Biochemist: The target is an acyl carrier protein from cyanobacteria, and the binder is a 73-residue minibinder.

Target: MSKEQVLKLITKYTREVAPELEEVPLEPTDSLKNLGIDSVNRAEIIMMVMEDLSLNIPRVEFAGANNIGELADLFAAKL

Starting binder: HPEIDEIERAVAEIAAKKAENPPLYRRQLHELRGRLKRLHAEGIPEIDDAIFVLLLAIADLLSRISEIEAARQ

In silico complex, binder last:
């Protein structure tokens, strides 16, 4: 699975937890925290992406990502 | 923040002891997650990052407990 496909997956779940972002362009430089997504929903996005990708690695390894693009990079590196 | 400190300590203790009684520590992890969600609802900005990391850590431990239980069946 490519980084581009991971980006789409992150975007999908971001909009699921924050439906108000459905019509907002999401860029790799966007920070989920700065987009207004709280701690509970940020953790949920990571867990949903992990489940879709069938990854069984420590979720805390993704806590350091500062934007959607970095998060996608971390996920893609584990595939 | 004292309650975050308590939860961090409890998570660390469970990480060390989880194989000794997986059903007990699974229940304790669910209780800690509930406490974190209640703290989140209070809207205290300075602990939001700590809540995020602790929720991920709890999910990791729950996954490890499931692996331990599966390996013992």

What is the site like?

Structural biologist: It spans helices and loops, where the target's nonpolar Val40, Ala43, Ile46 and Val60 lie among polar Asp38 and Ser39 and positively charged Lys33, Arg42 and Arg59. All structures and binding effects here are computed, not measured.

Biochemist: Does putting asparagine in place of both Asp48 and Ile51 in the binder raise binding?

Structural biologist: It doesn't; predicted binding falls sharply. In the starting design, our baseline, both residues sit on helix 3 against target Ser39, and Asp48 forms a salt bridge with target Arg42. The variant has no reliable placement, and neither replacement can be blamed alone.

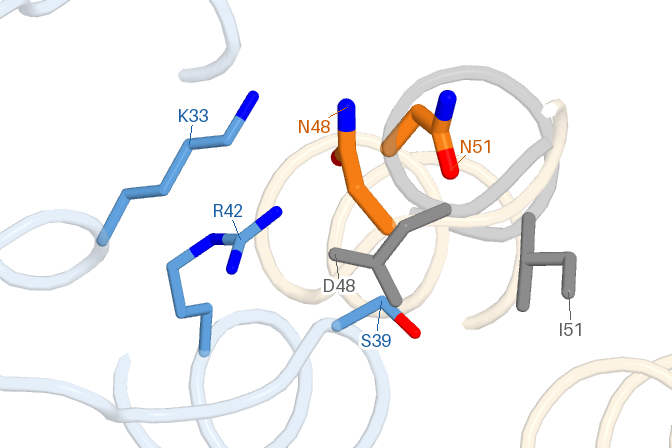
Asparagine in place of Asp48 and Ile51, overlaid on the earlier pose, with old side chains gray, new ones orange, and target Lys33, Ser39 and Arg42 blue. Here and below, any dashes link polar atoms that lie close in one sampled model; the text counts only contacts that most of the models share.

Biochemist: Tryptophan in place of binder Phe52: better, worse or equivalent?

Structural biologist: A far worse binder, as modelled. Phe52, on helix 3, nestles against target Ser39, Arg42, Ala43, Ile46 and Ala63. The larger ring may not fit, though no dependable complex emerges to confirm that.

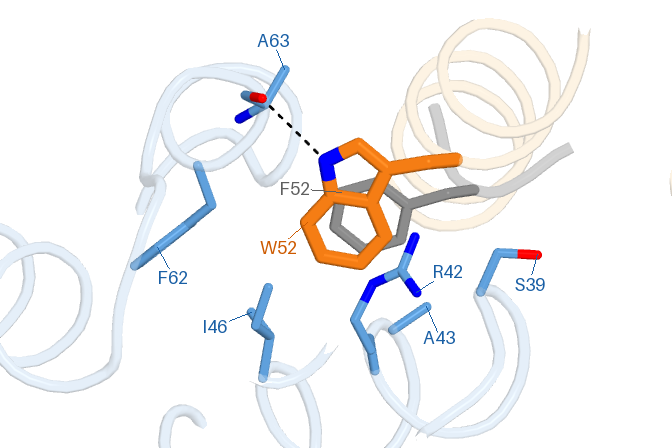
Tryptophan in place of Phe52, with target Arg42, Ile46 and Phe62.

Biochemist: How does tryptophan in place of binder Ala59 affect affinity?

Structural biologist: Predicted affinity decreases. This helix 3 alanine rests against target Arg59. Tryptophan could crowd that spot, but the variant's docking is uncertain.

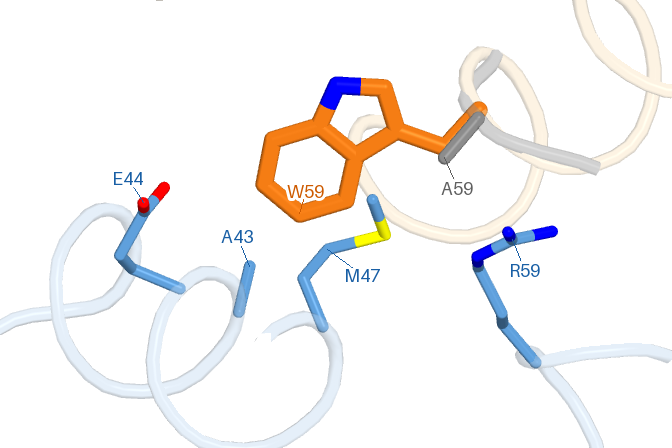
Tryptophan in place of Ala59, with target Met47 and Arg59.

Biochemist: How would you characterise glutamate in place of binder Phe52?

Structural biologist: Favourable: computed binding improves, making this the baseline. Glutamate gives up most of the ring's packing but still touches target Ser39 and forms a salt bridge with target Arg42. Charge pairing apparently outweighs the loss.

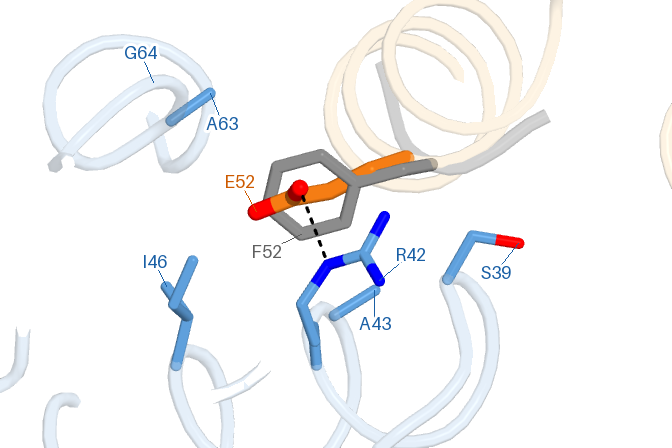
Glutamate in place of Phe52, with target Ser39 and Arg42.

Biochemist: Would you keep a binder with serine in place of Asp48 and glutamine in place of Ala59?

Structural biologist: Drop it; predicted binding suffers badly. Ser48 has a hydrogen bond to target Arg42 instead of a salt bridge, and loses target Ser39. Gln59 reaches target Met47, and binder Ser63 gains a hydrogen bond to target Arg59, seemingly without compensating.

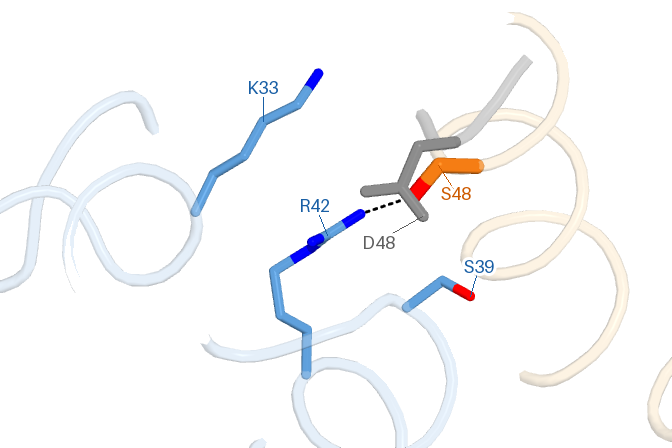
Serine in place of Asp48, with target Lys33, Ser39 and Arg42.

Biochemist: Should I prioritize a binder with serine in place of His40 and phenylalanine in place of Glu52?

Structural biologist: Yes; expected binding rises, and both enter the baseline. On helix 2, Ser40 trades histidine's packing against target Asp38 and Val40 for a hydrogen bond to target Ser39, which binder Asp48 releases. Phe52 regains its broad packing. Since glutamate does better than phenylalanine as a single replacement, serine may drive the gain, but it isn't tested alone.

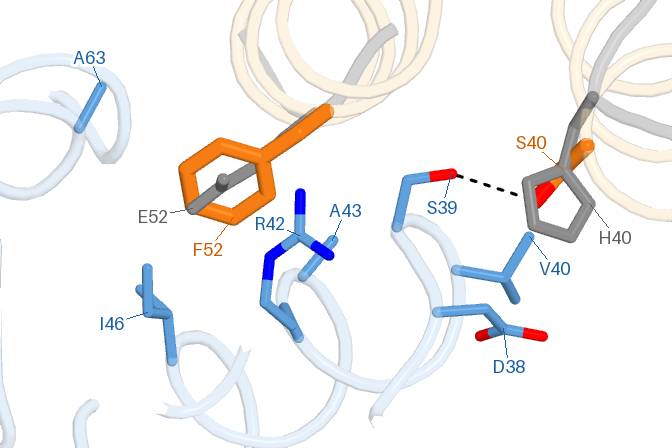
Serine in place of His40 and phenylalanine in place of Glu52, with target Asp38, Ser39 and Arg42.

Biochemist: Do tryptophan in place of binder Phe52 and glutamate in place of Asp60 raise binding?

Structural biologist: They don't; predicted binding drops steeply, with no trustworthy arrangement. Asp60, on helix 3, pairs with target Arg59 and hydrogen-bonds to the backbone of target Arg59 and Val60. A longer acid might spoil that geometry, but this tryptophan already does badly alone.

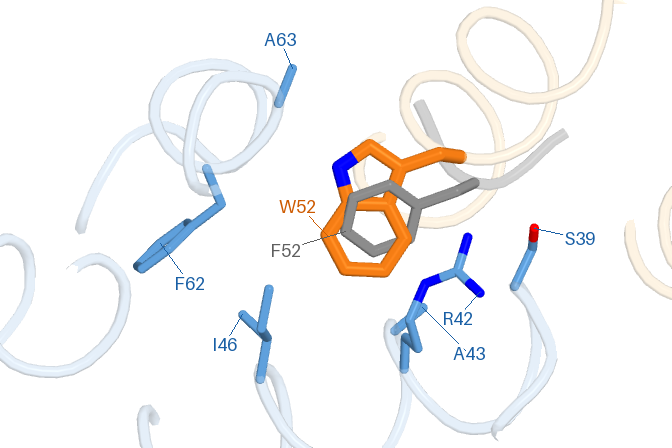
Tryptophan in place of Phe52, with target Arg42, Ile46 and Phe62.

Biochemist: Is the binder better or worse with tyrosine in place of both Leu55 and Asp60?

Structural biologist: Far worse, by prediction. On helix 3, Tyr55 keeps leucine's contacts with target Val40 and Ala43 and adds target Glu44 and Met47. Tyr60 lies against target Ile57, Pro58 and Arg59 but lacks aspartate's salt bridge and backbone hydrogen bonds, plausibly the costlier change.

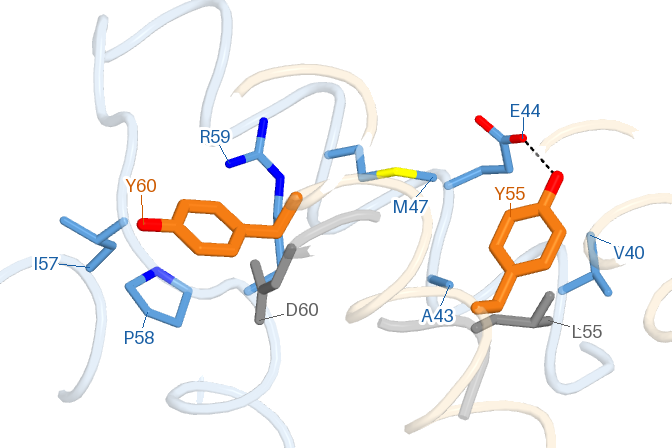
Tyrosine in place of Leu55 and Asp60, with target Glu44, Met47 and Arg59.

Biochemist: What does valine in place of binder Leu56 do to affinity?

Structural biologist: Computed affinity decreases greatly. From helix 3, leucine reaches target Ala43, Ile46, Arg59, Val60 and Ala63. Valine misses Ile46 and Ala63, and binder Ala59 comes off target Arg59. This greasy patch seems to need leucine's length.

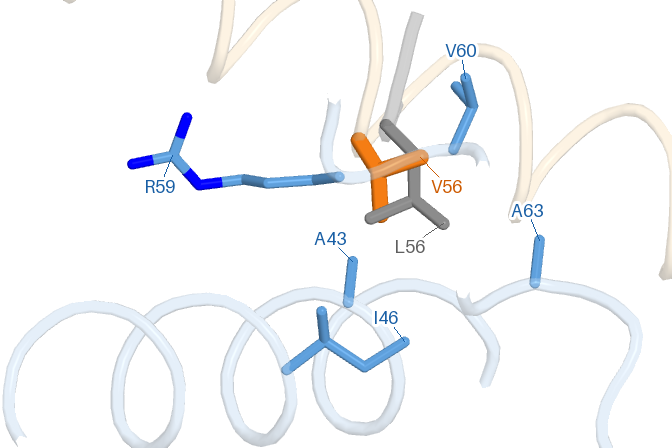
Valine in place of Leu56, with target Ile46, Val60 and Ala63.

Biochemist: What is the effect of tyrosine in place of binder Asp49, with valine in place of Ala59?

Structural biologist: Very unfavourable: modelled binding suffers heavily. Asp49, on helix 3, forms salt bridges with target Lys33 and Arg42, which neutral tyrosine cannot do, and valine adds bulk where alanine meets target Arg59. Either could matter, and the variant has no credible pose to inspect.

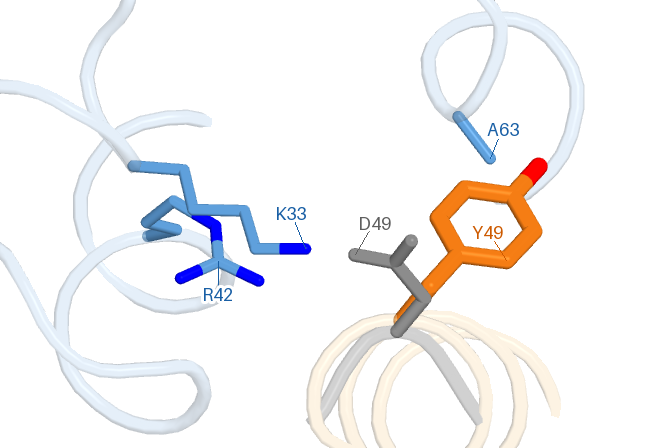
Tyrosine in place of Asp49, overlaid on the earlier pose, with target Lys33 and Arg42.

Biochemist: Keep or drop tyrosine in place of binder Asp60 alone?

Structural biologist: Drop it; predicted binding is much weaker. The ring touches target Ile57 and Pro58, but the salt bridge and backbone hydrogen bonds disappear. New hydrogen bonds from binder Ser63 and Glu67 to target Asn56 appear a poor substitute.

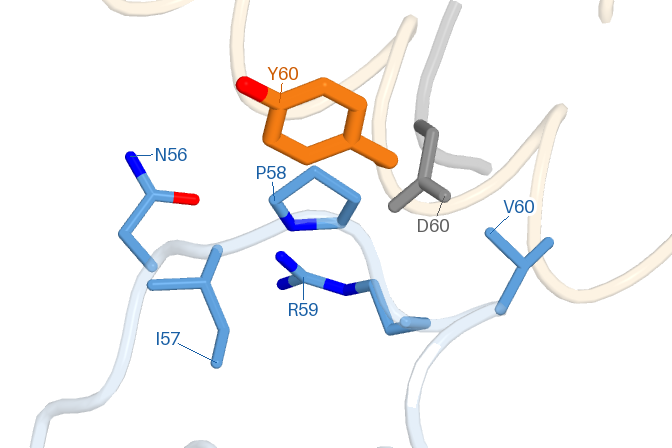
Tyrosine in place of Asp60, with target Ile57, Pro58 and Arg59.

Biochemist: Does a binder with serine in place of Ala59 and glycine in place of Glu67 deserve priority?

Structural biologist: No; expected binding falls a long way. Ser59 only grazes target Met47 and Arg59, and Gly67 loses glutamate's faint contact with target Asn56. Such small changes hardly explain the result, though glycine may destabilise helix 3.

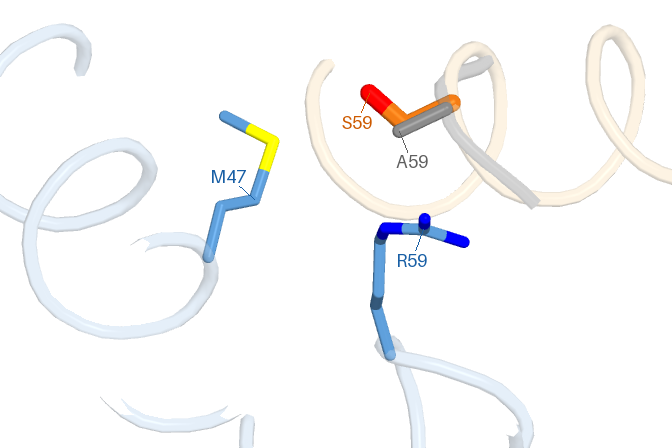
Serine in place of Ala59, with target Met47 and Arg59.

Biochemist: Does binding rise with asparagine in place of binder Ser40, glutamate in place of Phe52 and valine in place of Ile58?

Structural biologist: It does in the prediction, and all three join the baseline. Asn40 keeps the hydrogen bond to target Ser39, adds others to that residue's backbone and to target Asp38, and leans on target Val40. Glu52 again trades packing for a salt bridge with target Arg42. Binder position 58, on helix 3, makes no lasting contact either way. The polar gains are a plausible cause, but the credit can't be divided.

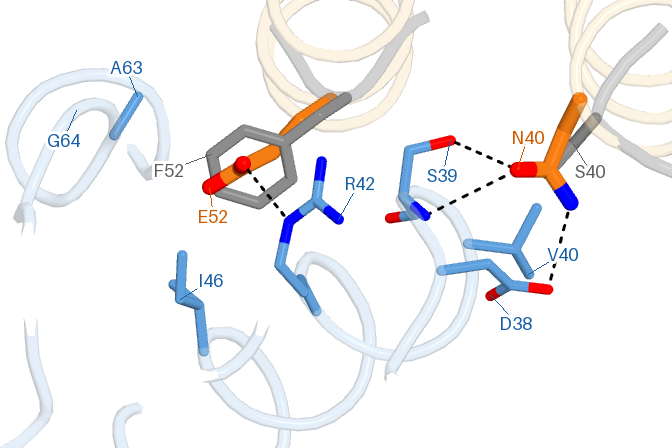
Asparagine in place of Ser40 and glutamate in place of Phe52, with target Asp38, Ser39 and Arg42.

Biochemist: Leucine in place of binder Asp60: better, worse or equivalent?

Structural biologist: A much worse predicted binder. Leucine touches only target Asn56, abandoning target Pro58, Arg59 and Val60, while binder Asn40 loses its hydrogen bond to the target backbone. Leucine resembles aspartate in shape, so the carboxylate is probably what counts.

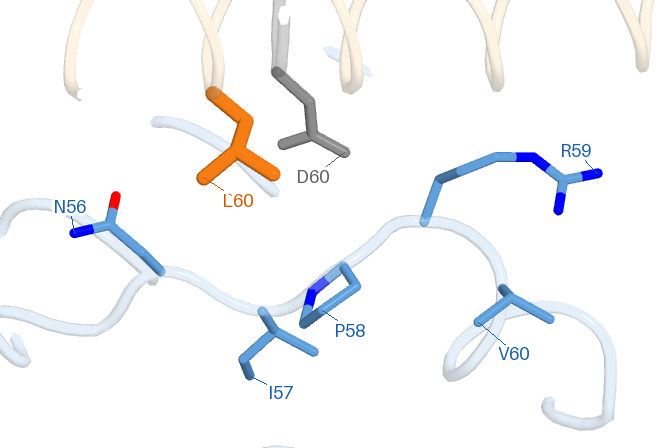
Leucine in place of Asp60, with target Asn56, Arg59 and Val60.

Biochemist: How does affinity respond to tyrosine in place of binder Leu56, proline in place of Asp60 and valine in place of Ser63?

Structural biologist: Modelled affinity plunges, and no convincing complex forms. Ser63 only brushes target Arg59, but tyrosine may overfill leucine's patch, and proline removes the carboxylate and could kink helix 3.

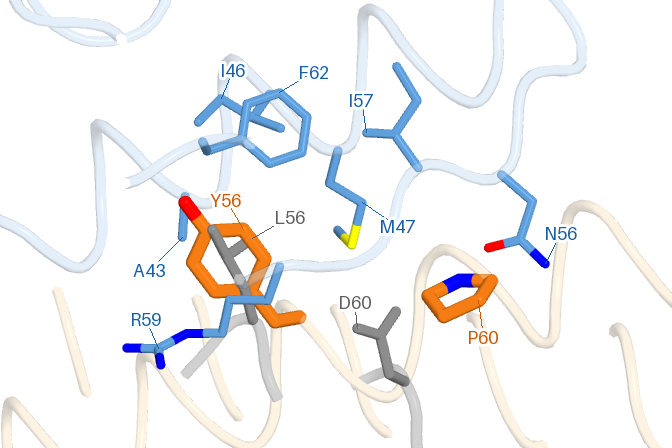
Tyrosine in place of Leu56 and proline in place of Asp60, with target Ile46 and Arg59.

Biochemist: How would you characterise alanine in place of binder Ile51 with isoleucine in place of Glu52?

Structural biologist: Strongly unfavourable for predicted binding. Alanine shortens the side chain resting on target Ser39, and isoleucine removes a charge paired with target Arg42. Either may contribute, but the variant's placement is unresolved.

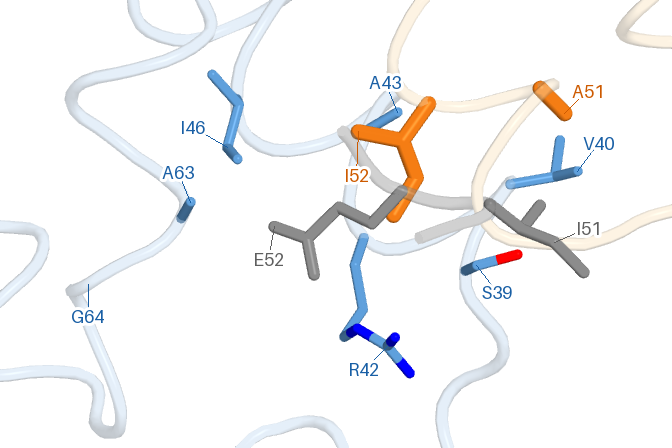
Alanine in place of Ile51 and isoleucine in place of Glu52, with target Ser39 and Arg42.

Biochemist: Which design is best overall?

Structural biologist: The one with asparagine in place of the original His40, glutamate in place of Phe52 and valine in place of Ile58. It is predicted to bind far better than the start, with a confidently modelled interface.

Its sequence: HPEIDEIERAVAEIAAKKAENPPLYRRQLHELRGRLKRLNAEGIPEIDDAIEVLLLAVADLLSRISEIEAARQ

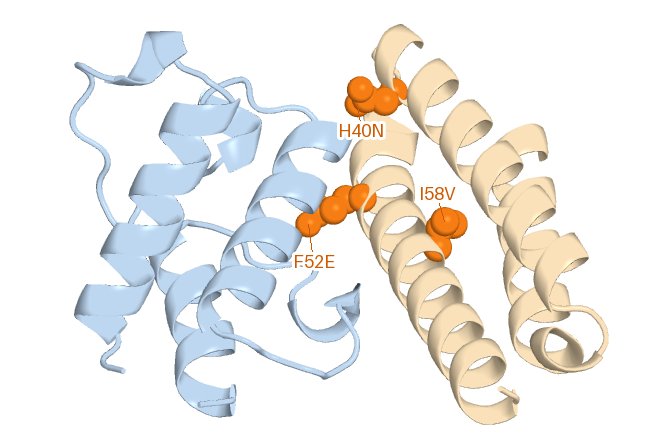
The final complex, with the target pale blue, the binder pale orange and side chains that differ from the start as orange spheres.

Biochemist: So what does this target want from a binder?

Structural biologist: The predictions favor acids around a nonpolar centre. Binder Asp48, Asp49 and Glu52 face the charges of target Lys33 and Arg42, while binder Asp60 engages target Arg59 and the adjoining backbone. Between them, binder Leu56 covers the patch around target Ile46, supported by binder Ile51, Leu55 and a small Ala59. At binder position 40, asparagine supplies hydrogen bonds to target Asp38 and Ser39.

Single replacements in the binder argue against shortening Leu56, trading Asp60 for a hydrophobic or aromatic residue, and putting tryptophan at 52 or 59, although phenylalanine is workable at 52. Removing the charge at 48 or 49, or shrinking Ile51, also looks unfavourable, but that evidence comes only from combined replacements.